User: Let's start with the surface. The target is an E3 ubiquitin protein ligase from Hymenolepididae, a tapeworm family, and the binder is a nanobody. Here are the starting sequences, both numbered sequentially along the chain.
Target sequence: MKRKYERLRKIEQSHNADEVLLAEIQDYKEQLACPTCKTHKKDAILTKCFHVFCLNCLKTRYETRNRKCPKCNATFGANDYHRIYLT
Starting nanobody: QVQLVETGGGLVQAGGSLRLSCATSGFLGVFTLRGWYRQAPGKERELVASIMLIGKASYADSVKGRFTISRDNAKNTISLEMNSLKPDDTAVYYCNILDLFRNNMHNWGQGTQVTVSS

Predicted starting complex, target first:
């Protein structure tokens, strides 16, 4: 993985704190992506099982009557998903 | 393993204030959502407030403007400042840590009872 090695070396050589912070933020954003769509960030929680996804995926599952948690298959209703802020 | 210990509950009159504290042991990790939850008798457990390391706090609509979540990195504690308490806030309060990478929570602690009298 030459790009990971080059990135680590650039971080070591950087005297710009904003560049180091931006690299850390990018790593967090990739790990904050919704595991279902992998496009939107995690910004919603199911309150019966407390698993986290993007709000769009949970709304879509509710509206299409596939009302089960993508991770544990627990059933959820209209009042069982709520927005949260991770960033 | 992470252990969670809630303290600071008690009996308070309506309009009063309480400050809950959650002592955590073990490594929390960067990709964790730190949260306070509550469960009133006969009700399901609900998320009250949550916060990340570099994100802003999130609150349930029923507590916005009255509750403030905070964390102390040096002491590994998560706090919930509760102001303008109402009888409807009566519940057992729990803290928990959500691992965002594995998408799971730690085991629930015993919680701390908050009782708001009118």
């Amino acid at each position: 993985m030459k790009r990971k090695y080059e990135r680590l070396r650039k971080i070591e050589q950087s005297h710009n704190a904003d560049e180091v912070l931006l690299a850390e933020i990018q790593d967090y954003k990739e790990q904050l992506a919704c595991p279902t769509c992998k496009t939107h960030k995690k910004d919603a929680i199911l309150t019966k099982c407390f698993h986290v996804f993007c709000l769009n995926c949970l709304k879509t599952r509710y509206e299409t009557r596939n009302r089960k948690c993508p991770k544990c298959n627990a059933t959820f209703g209209a009042n069982d998903y709520h927005r949260i802020y991770l960033t | 393993q992470v252990q969670l210990v809630e303290t600071g509950g008690g009996l308070v009159q309506a309009g009063g204030s309480l400050r809950l504290s959650c002592a955590t042991s073990g490594f929390l990790g960067v990709f964790t959502l730190r949260g306070w939850y509550r469960q009133a008798p006969g009700k399901e457990r609900e998320l009250v407030a949550s916060i990340m390391l570099i994100g802003k706090a999130s609150y349930a609509d029923s507590v916005k403007g009255r509750f403030t979540i905070s964390r102390d990195n040096a002491k590994n504690t998560i706090s919930l400042e509760m102001n303008s308490l109402k009888p409807d806030d009566t519940a057992v309060y729990y803290c928990n840590i959500l691992d965002l990478f594995r998408n799971n929570m730690h085991n629930w602690g015993q919680g701390t009872q908050v009782t708001v009298s009118s």
Which part of the target does the nanobody cover?

Reply: The site combines one face of a helix (Y28, Q31, L32), some strand residues (I45, F50, V52, H82, R83) and several loops, including the stretch I84, Y85, L86, T87 near the end of the chain. Much of it is greasy, but the lysines K42, K48 and K71 add positive charge. Every structure and ranking we discuss is a computer estimate, and no binding has been tested in the laboratory. For the starting nanobody, the model can't settle on a trustworthy placement, so its contacts are unknown.

User: Take the second binding loop, CDR2. What does the mutation M to N at position 52 do?

Reply: M to N at position 52 ranks worse, so the working design keeps M52. Neither version is placed reliably, so no contacts explain the result. The mutation exchanges a long, greasy side chain for a shorter, polar one, but how either meets the target is unclear at this stage.

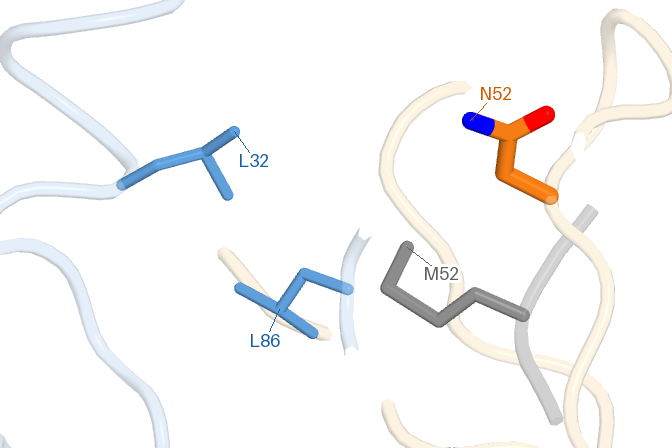
Binder position 52 with the old M52 in gray, the new N52 in orange, and the target's L32 and L86 in blue. In every panel, a dashed line is a polar contact in that particular model; some don't hold up in repeat predictions, and the text doesn't count them.

User: Now CDR1, the first binding loop. What about L to N at position 33?

Reply: L to N at position 33 is predicted to be damaging, and L33 stays. Again there is no dependable placement before or after. A likely reason is the loss of a greasy side chain, since asparagine is polar and gains little from greasy surroundings.

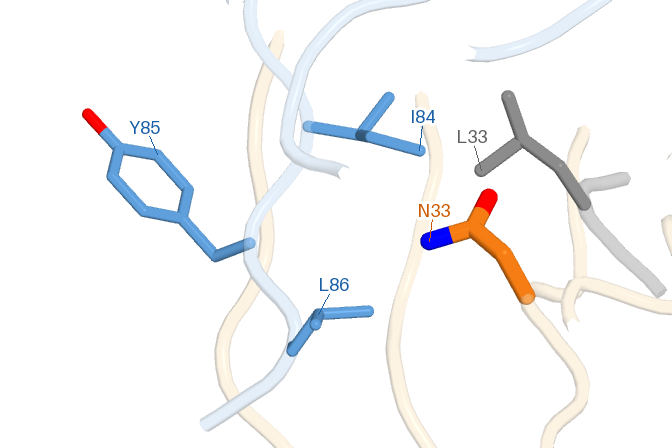
The L to N mutation at binder position 33, with the target's I84, Y85 and L86.

User: And a smaller polar residue at the same place, L to S at position 33?

Reply: The predicted affinity is lower with L to S at position 33 too, and the working design is unchanged. The model offers no contacts to compare. Serine shares asparagine's polarity but is smaller, so the two results together suggest that this position favors a greasy side chain.

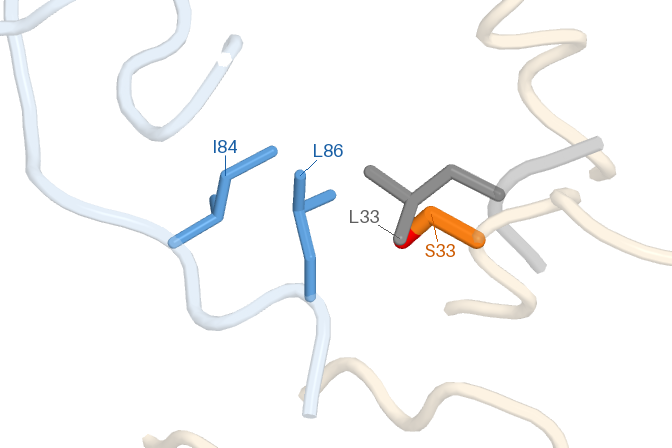
The L to S mutation at binder position 33, with the target's I84 and L86.

User: Back in CDR2, what happens with S to R at position 58?

Reply: S to R at position 58 is computed to be unfavorable, so S58 remains. Here, too, the contacts are unresolved on both sides of the change. Arginine is far larger than serine and carries a positive charge; its size may be hard to fit, though the model can't show where it would clash.

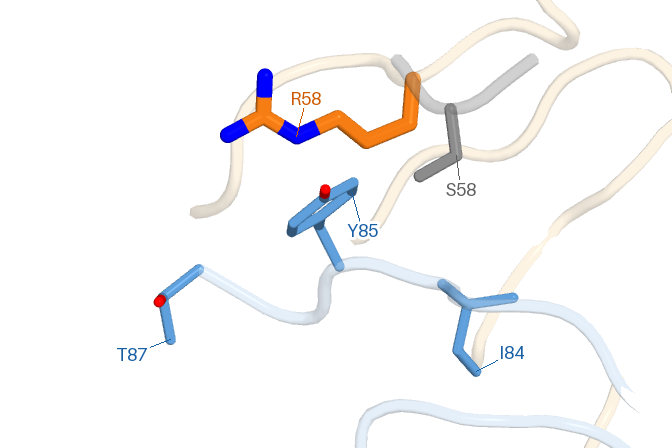
The S to R mutation at binder position 58, with the target's I84, Y85 and T87.

User: In CDR3, the third binding loop, what does N to D at position 103 do?

Reply: N to D at position 103 ranks better and becomes part of the working design. The old N103 had no reliable contacts to report. The new D103 forms a salt bridge with the target's K42 and K71. Opposite charges attract, so a negative side chain probably suits this lysine-lined spot better than a neutral one.

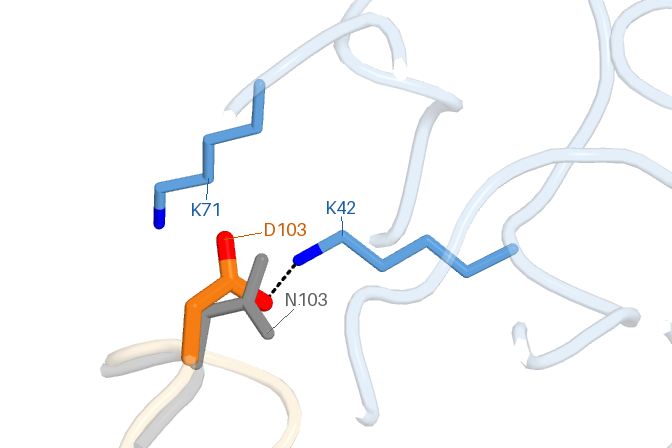
The N to D mutation at binder position 103, with the old binder laid onto the new pose and the target's K42 and K71 shown.

User: With D103 in place, what about I to G at position 54, in CDR2?

Reply: I to G at position 54 is predicted to be tolerated, ranking about level with the working design, so I54 is kept. The isoleucine lies against the target's D18 and L21; the glycine has only a slight contact with T87. Losing that side chain costs little in the prediction, which suggests that its contacts contribute little.

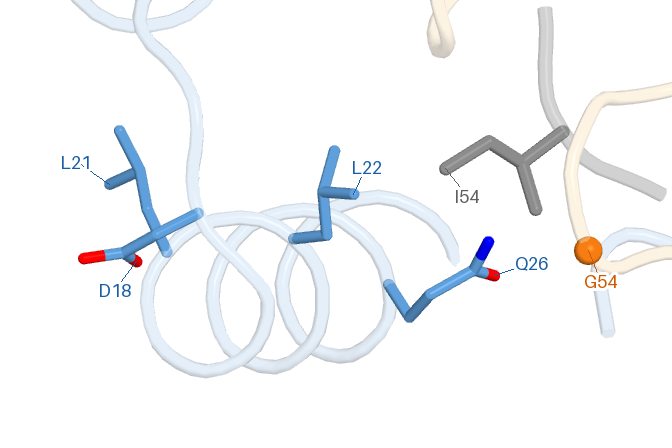
The I to G mutation at binder position 54, with the target's D18, L21, L22 and Q26.

User: Next is a triple mutant: L to A at position 28 and G to S at position 29 in CDR1, with L to S at position 53 in CDR2.

Reply: The mutant with A28, S29 and S53 is predicted to bind more weakly, and none of the three is adopted. In the working design, L28 and G29 touch the target's E12 only lightly, while L53 rests against L21. The mutant has no reliable placement. Two of the mutations trim greasy side chains, which may hurt, but the result can't be pinned on any one of them.

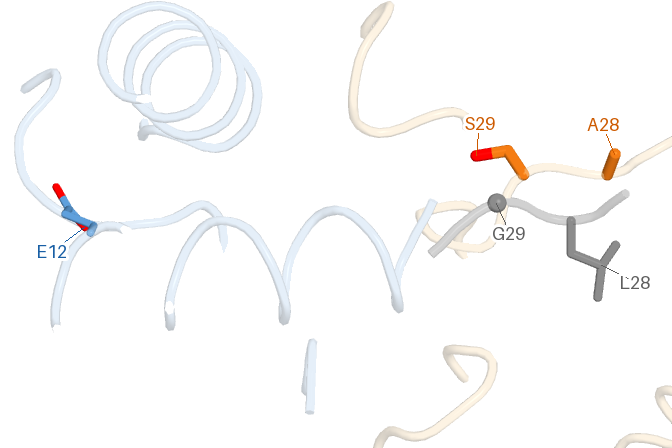
The L to A and G to S mutations at binder positions 28 and 29, with the target's E12.

User: What about three changes within CDR3: D to G at position 99, F to Y at position 101 and D to V at position 103?

Reply: The mutant with G99, Y101 and V103 ranks far worse, and the working design stands. Before the change, D99 has no steady contact with the target, F101 lies against Y5, Q31 and L32, and D103 holds its salt bridge with K42 and K71. Afterward the placement is lost. Valine can't replace aspartate's charge, a plausible part of the damage, but the three effects aren't separated.

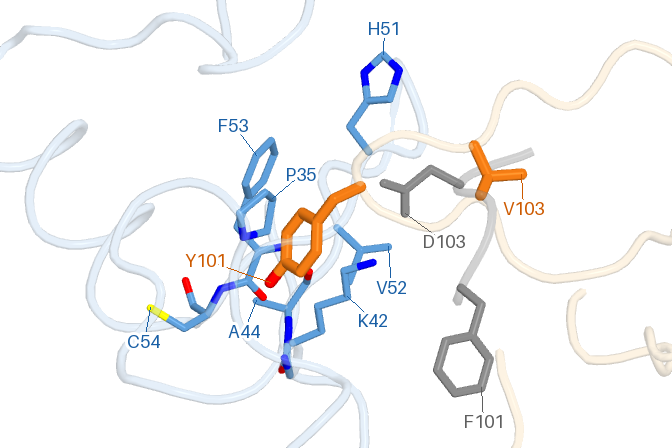
The F to Y and D to V mutations at binder positions 101 and 103, laid onto the earlier design's pose, with the target's P35, K42, D43, A44, H51, V52, F53 and C54.

User: Now a spread-out set: F to M at position 27, I to G at position 54 and L to Y at position 100.

Reply: Together, M27, G54 and Y100 are predicted to be strongly damaging, so all three are dropped. In the working design, F27 sits against the target's R9 and Q13, I54 against D18 and L21, and L100 against V52, with L100's backbone also hydrogen-bonding to K42. None of this survives with any confidence. Since G54 alone was tolerated, the harm probably comes from M27, Y100 or the combination.

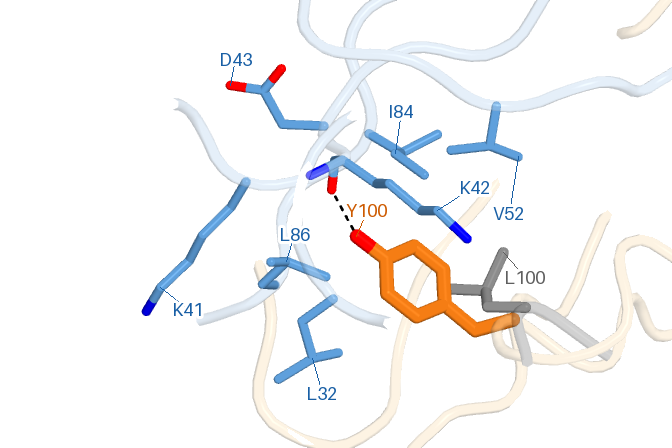
The L to Y mutation at binder position 100, with the target's L32, K41, K42, D43, V52, I84 and L86.

User: Another triple: G to K at position 29, V to W at position 30 and L to G at position 100.

Reply: With K29, W30 and G100 the predicted affinity is much lower, and the working design doesn't change. G29 grazes the target's E12, V30 nestles against L8, and L100 makes the contacts with K42 and V52 just described. The mutant has no trustworthy placement. Glycine removes L100's greasy side chain, a possible factor, but the other two mutations could matter as much.

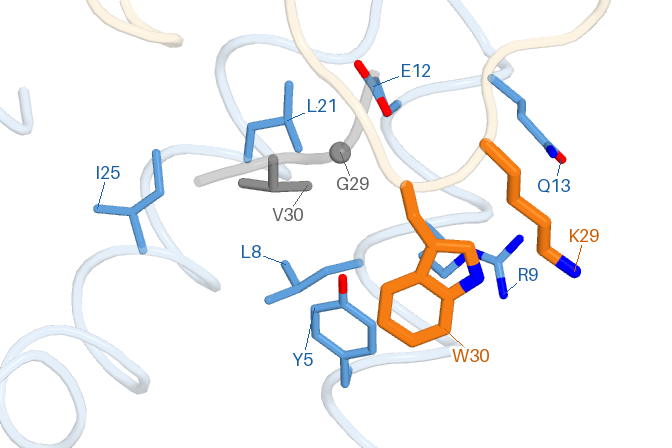
The V to W and G to K mutations at binder positions 30 and 29, laid onto the earlier design's pose, with the target's Y5, L8, R9, E12, Q13, L21 and I25.

User: Position 52 again, now with an aromatic residue: M to Y?

Reply: M to Y at position 52 ranks worse, so M52 stays. Both side chains rest against the target's L86. The binder's L100 gains a contact with L86 as well, while its S58 loses one with Y85. That exchange doesn't clearly account for the drop; the contact at position 52 itself is kept.

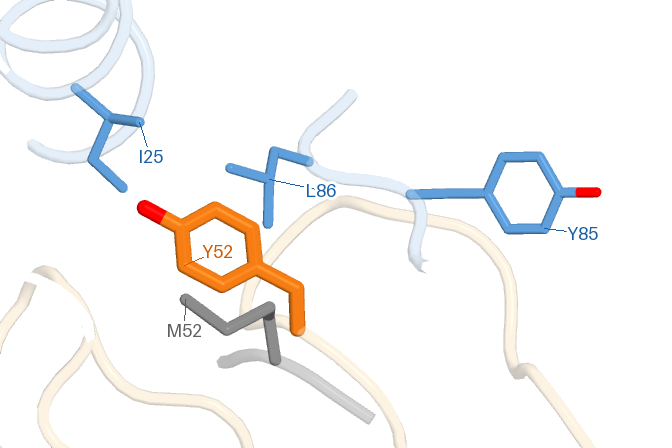
The M to Y mutation at binder position 52, with the target's I25, Y85 and L86.

User: Then the L100 position on its own: L to W?

Reply: L to W at position 100 is computed to be highly unfavorable, and L100 is retained. The leucine's contact with V52 and its backbone hydrogen bond to K42 give way to a mutant that the model can't place. Tryptophan is greasy too, so the likelier problem is its much greater size.

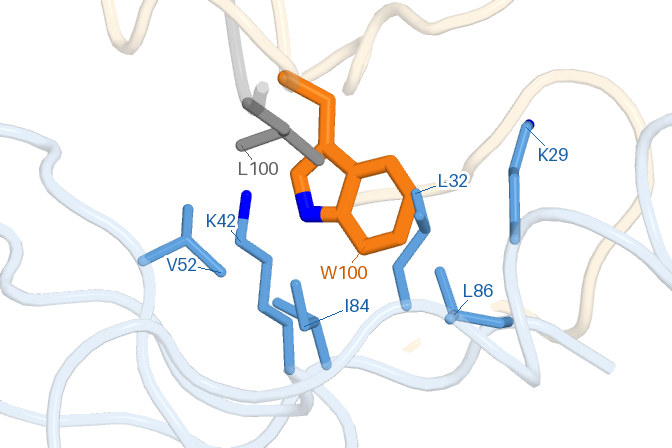
The L to W mutation at binder position 100, with the target's K29, L32, K42, V52, I84 and L86.

User: Its neighbor, F to V at position 101?

Reply: F to V at position 101 is predicted to be strongly advantageous, and V101 joins D103 in the working design. The old F101 lies against the target's Y5, Q31 and L32; V101 meets Y28 and Q31. Elsewhere on the binder, F27 now reaches Y5, and F31 reaches L21 and E24. The smaller side chain may let the rest of the nanobody settle closer, although it gives up some contacts of its own.

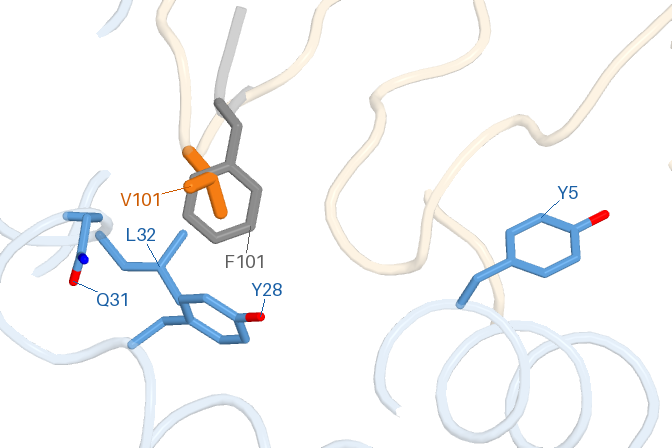
The F to V mutation at binder position 101, with the target's Y5, Y28, Q31 and L32.

User: Position 54 once more, this time I to A?

Reply: I to A at position 54 makes no real difference to the predicted ranking, and the working design keeps I54. The isoleucine's contacts with the target's D18 and L21 shrink to light touches on D18, L21 and T87. Meanwhile M52 picks up Y85, and the framework residue N73 hydrogen-bonds to the backbone of E12. These gains may offset the loss; in any case, a large side chain seems unnecessary here.

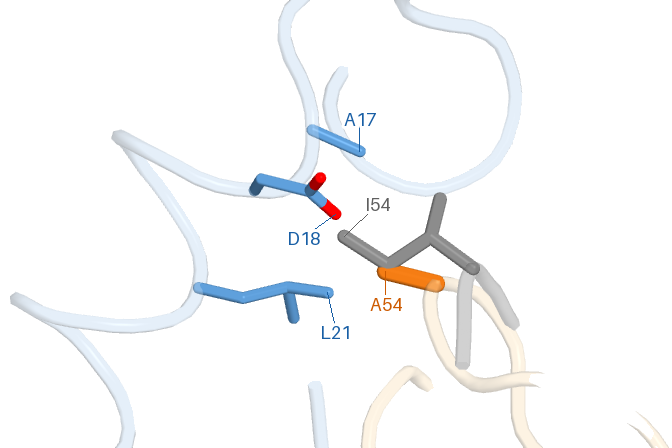
The I to A mutation at binder position 54, with the target's A17, D18 and L21.

User: What about a gentler change at position 100, L to M?

Reply: Even L to M at position 100 ranks worse, so L100 stays. The methionine keeps the backbone hydrogen bond to the target's K42 and the contact with V52, and adds I84. However, the binder's F31 loses L21 and its I54 loses D18. The local contacts look sound, so the cost may lie in those losses farther away.

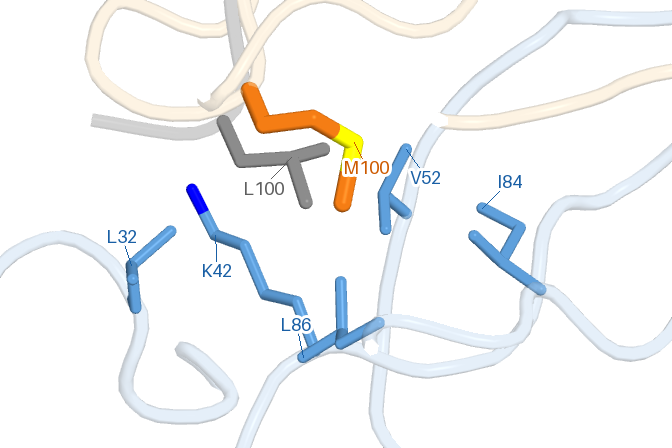
The L to M mutation at binder position 100, with the target's L32, K42, V52, I84 and L86.

User: And S to Y at position 58?

Reply: S to Y at position 58 is predicted to bind far more weakly, and the working design keeps S58. The serine hydrogen-bonds to the backbone of the target's R83. The tyrosine instead hydrogen-bonds to H82 and lies against it, while the binder's V30 and F31 lose L21, and F31 also loses E24. Tyrosine's bulk is probably poorly accommodated here, despite its new contacts.

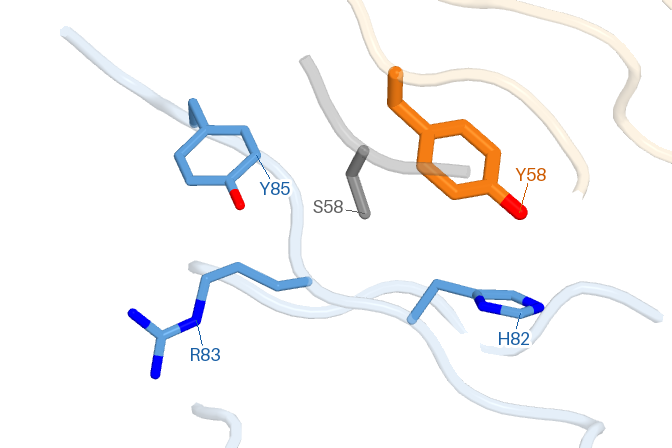
The S to Y mutation at binder position 58, with the target's H82, R83 and Y85.

User: Here's a triple: M to N at position 52 and K to R at position 56 in CDR2, plus M to L at position 105 in CDR3.

Reply: The mutant with N52, R56 and L105 ranks better, and all three mutations are carried forward. M52 had sat against the target's L86; N52 hydrogen-bonds to the backbone of Y85. R56 keeps K56's contact with Y85, and L105 keeps M105's with F50. L100 gains L86 and V101 gains L32, though F27 loses Y5 and R9, and V30 loses L8. The new polar contact may help, but N52 alone ranked worse in the starting design, so the credit can't be assigned.

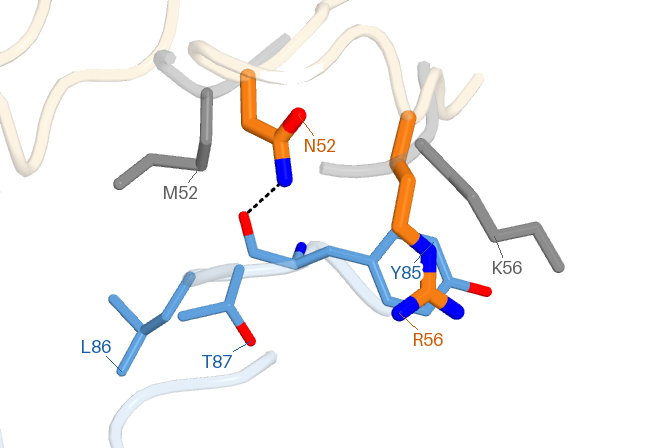
The M to N and K to R mutations at binder positions 52 and 56, with the target's Y85, L86 and T87.

User: On that new working design, what about V to R at position 30, I to A at position 54 and V to L at position 101?

Reply: R30, A54 and L101 together come out about even with the working design, so it remains as it is. V30 had leaned on the target's M1, but R30 finds no steady partner. A54 keeps only a faint contact with T87, while L101 preserves V101's contacts with Y28, Q31 and L32. L100 also loses L86. Leucine resembles valine in character, which fits the preserved contacts, but small gains and losses could be hidden in the total.

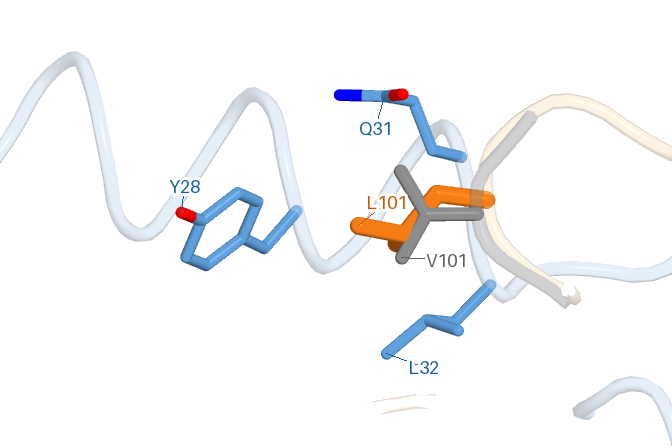
The V to L mutation at binder position 101, with the target's Y28, Q31 and L32.

User: And S to A at position 50, in CDR2?

Reply: S to A at position 50 is predicted to be unfavorable, and S50 stays. The serine only brushes the target's I84, and the alanine has no steady contact at all. S58 gains a contact with Y85, yet the ranking still falls. The change removes a small polar group, but these contacts don't really explain the size of the effect.

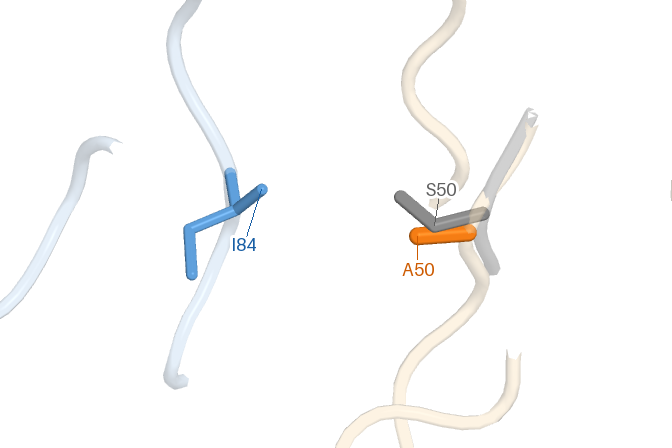
The S to A mutation at binder position 50, with the target's I84.

User: Where does that leave the working design?

Reply: The best design carries N52, R56, V101, D103 and L105, and it ranks far better than the starting nanobody. The model is moderately confident in its interface.
Final nanobody: QVQLVETGGGLVQAGGSLRLSCATSGFLGVFTLRGWYRQAPGKERELVASINLIGRASYADSVKGRFTISRDNAKNTISLEMNSLKPDDTAVYYCNILDLVRDNLHNWGQGTQVTVSS

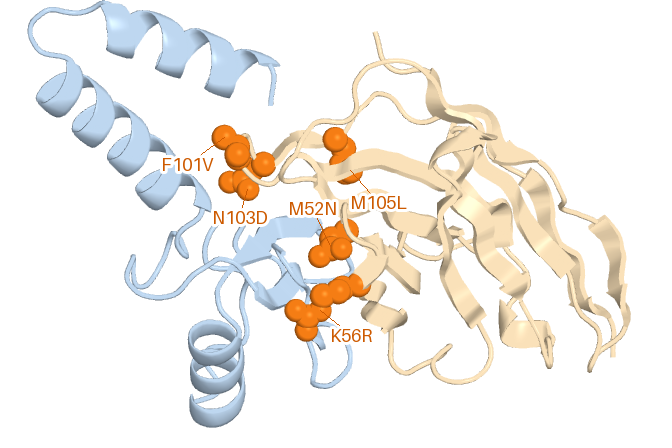
The whole final complex, with the target in pale blue, the binder in pale orange, and the side chains that differ from the start as orange spheres.

User: So what does this target want from a binder?

Reply: The predictions favor a greasy CDR3 tip with a negative charge beside it. At position 103, aspartate suits the target's K42 and K71, and neutral asparagine ranks lower. At position 100, leucine fits against V52 and L86; methionine ranks worse and tryptophan far worse, so both size and shape seem to matter. At position 101, a modest greasy side chain is favored over phenylalanine beside Y28, Q31 and L32. Leucine may serve there as well as valine, though it was tried only alongside other mutations.

In CDR1, L33 should stay greasy: it meets I84 in the final model, and both polar replacements rank worse. F27 and V30 meet M1 there, and F31 meets L32, but no single mutation tests these three.

In CDR2, position 58 favors a small serine that can hydrogen-bond to the backbone of R83, while arginine and tyrosine are best avoided. S50 is also worth keeping, for reasons that remain unclear. Position 54 is forgiving, since glycine and alanine each rank about level with isoleucine. Position 52 depends on its surroundings: asparagine does worse alone in the starting design but belongs to a later winning trio, where it hydrogen-bonds to the backbone of Y85. R56 and L105 arrived in that same trio, so their separate value is unknown.

The framework helps too, with Y37, R45 and L47 all meeting F50, though none of them was varied. Above all, the predictions advise against bulky side chains at positions 58 and 100, polar ones at position 33, and giving up the negative charge at position 103.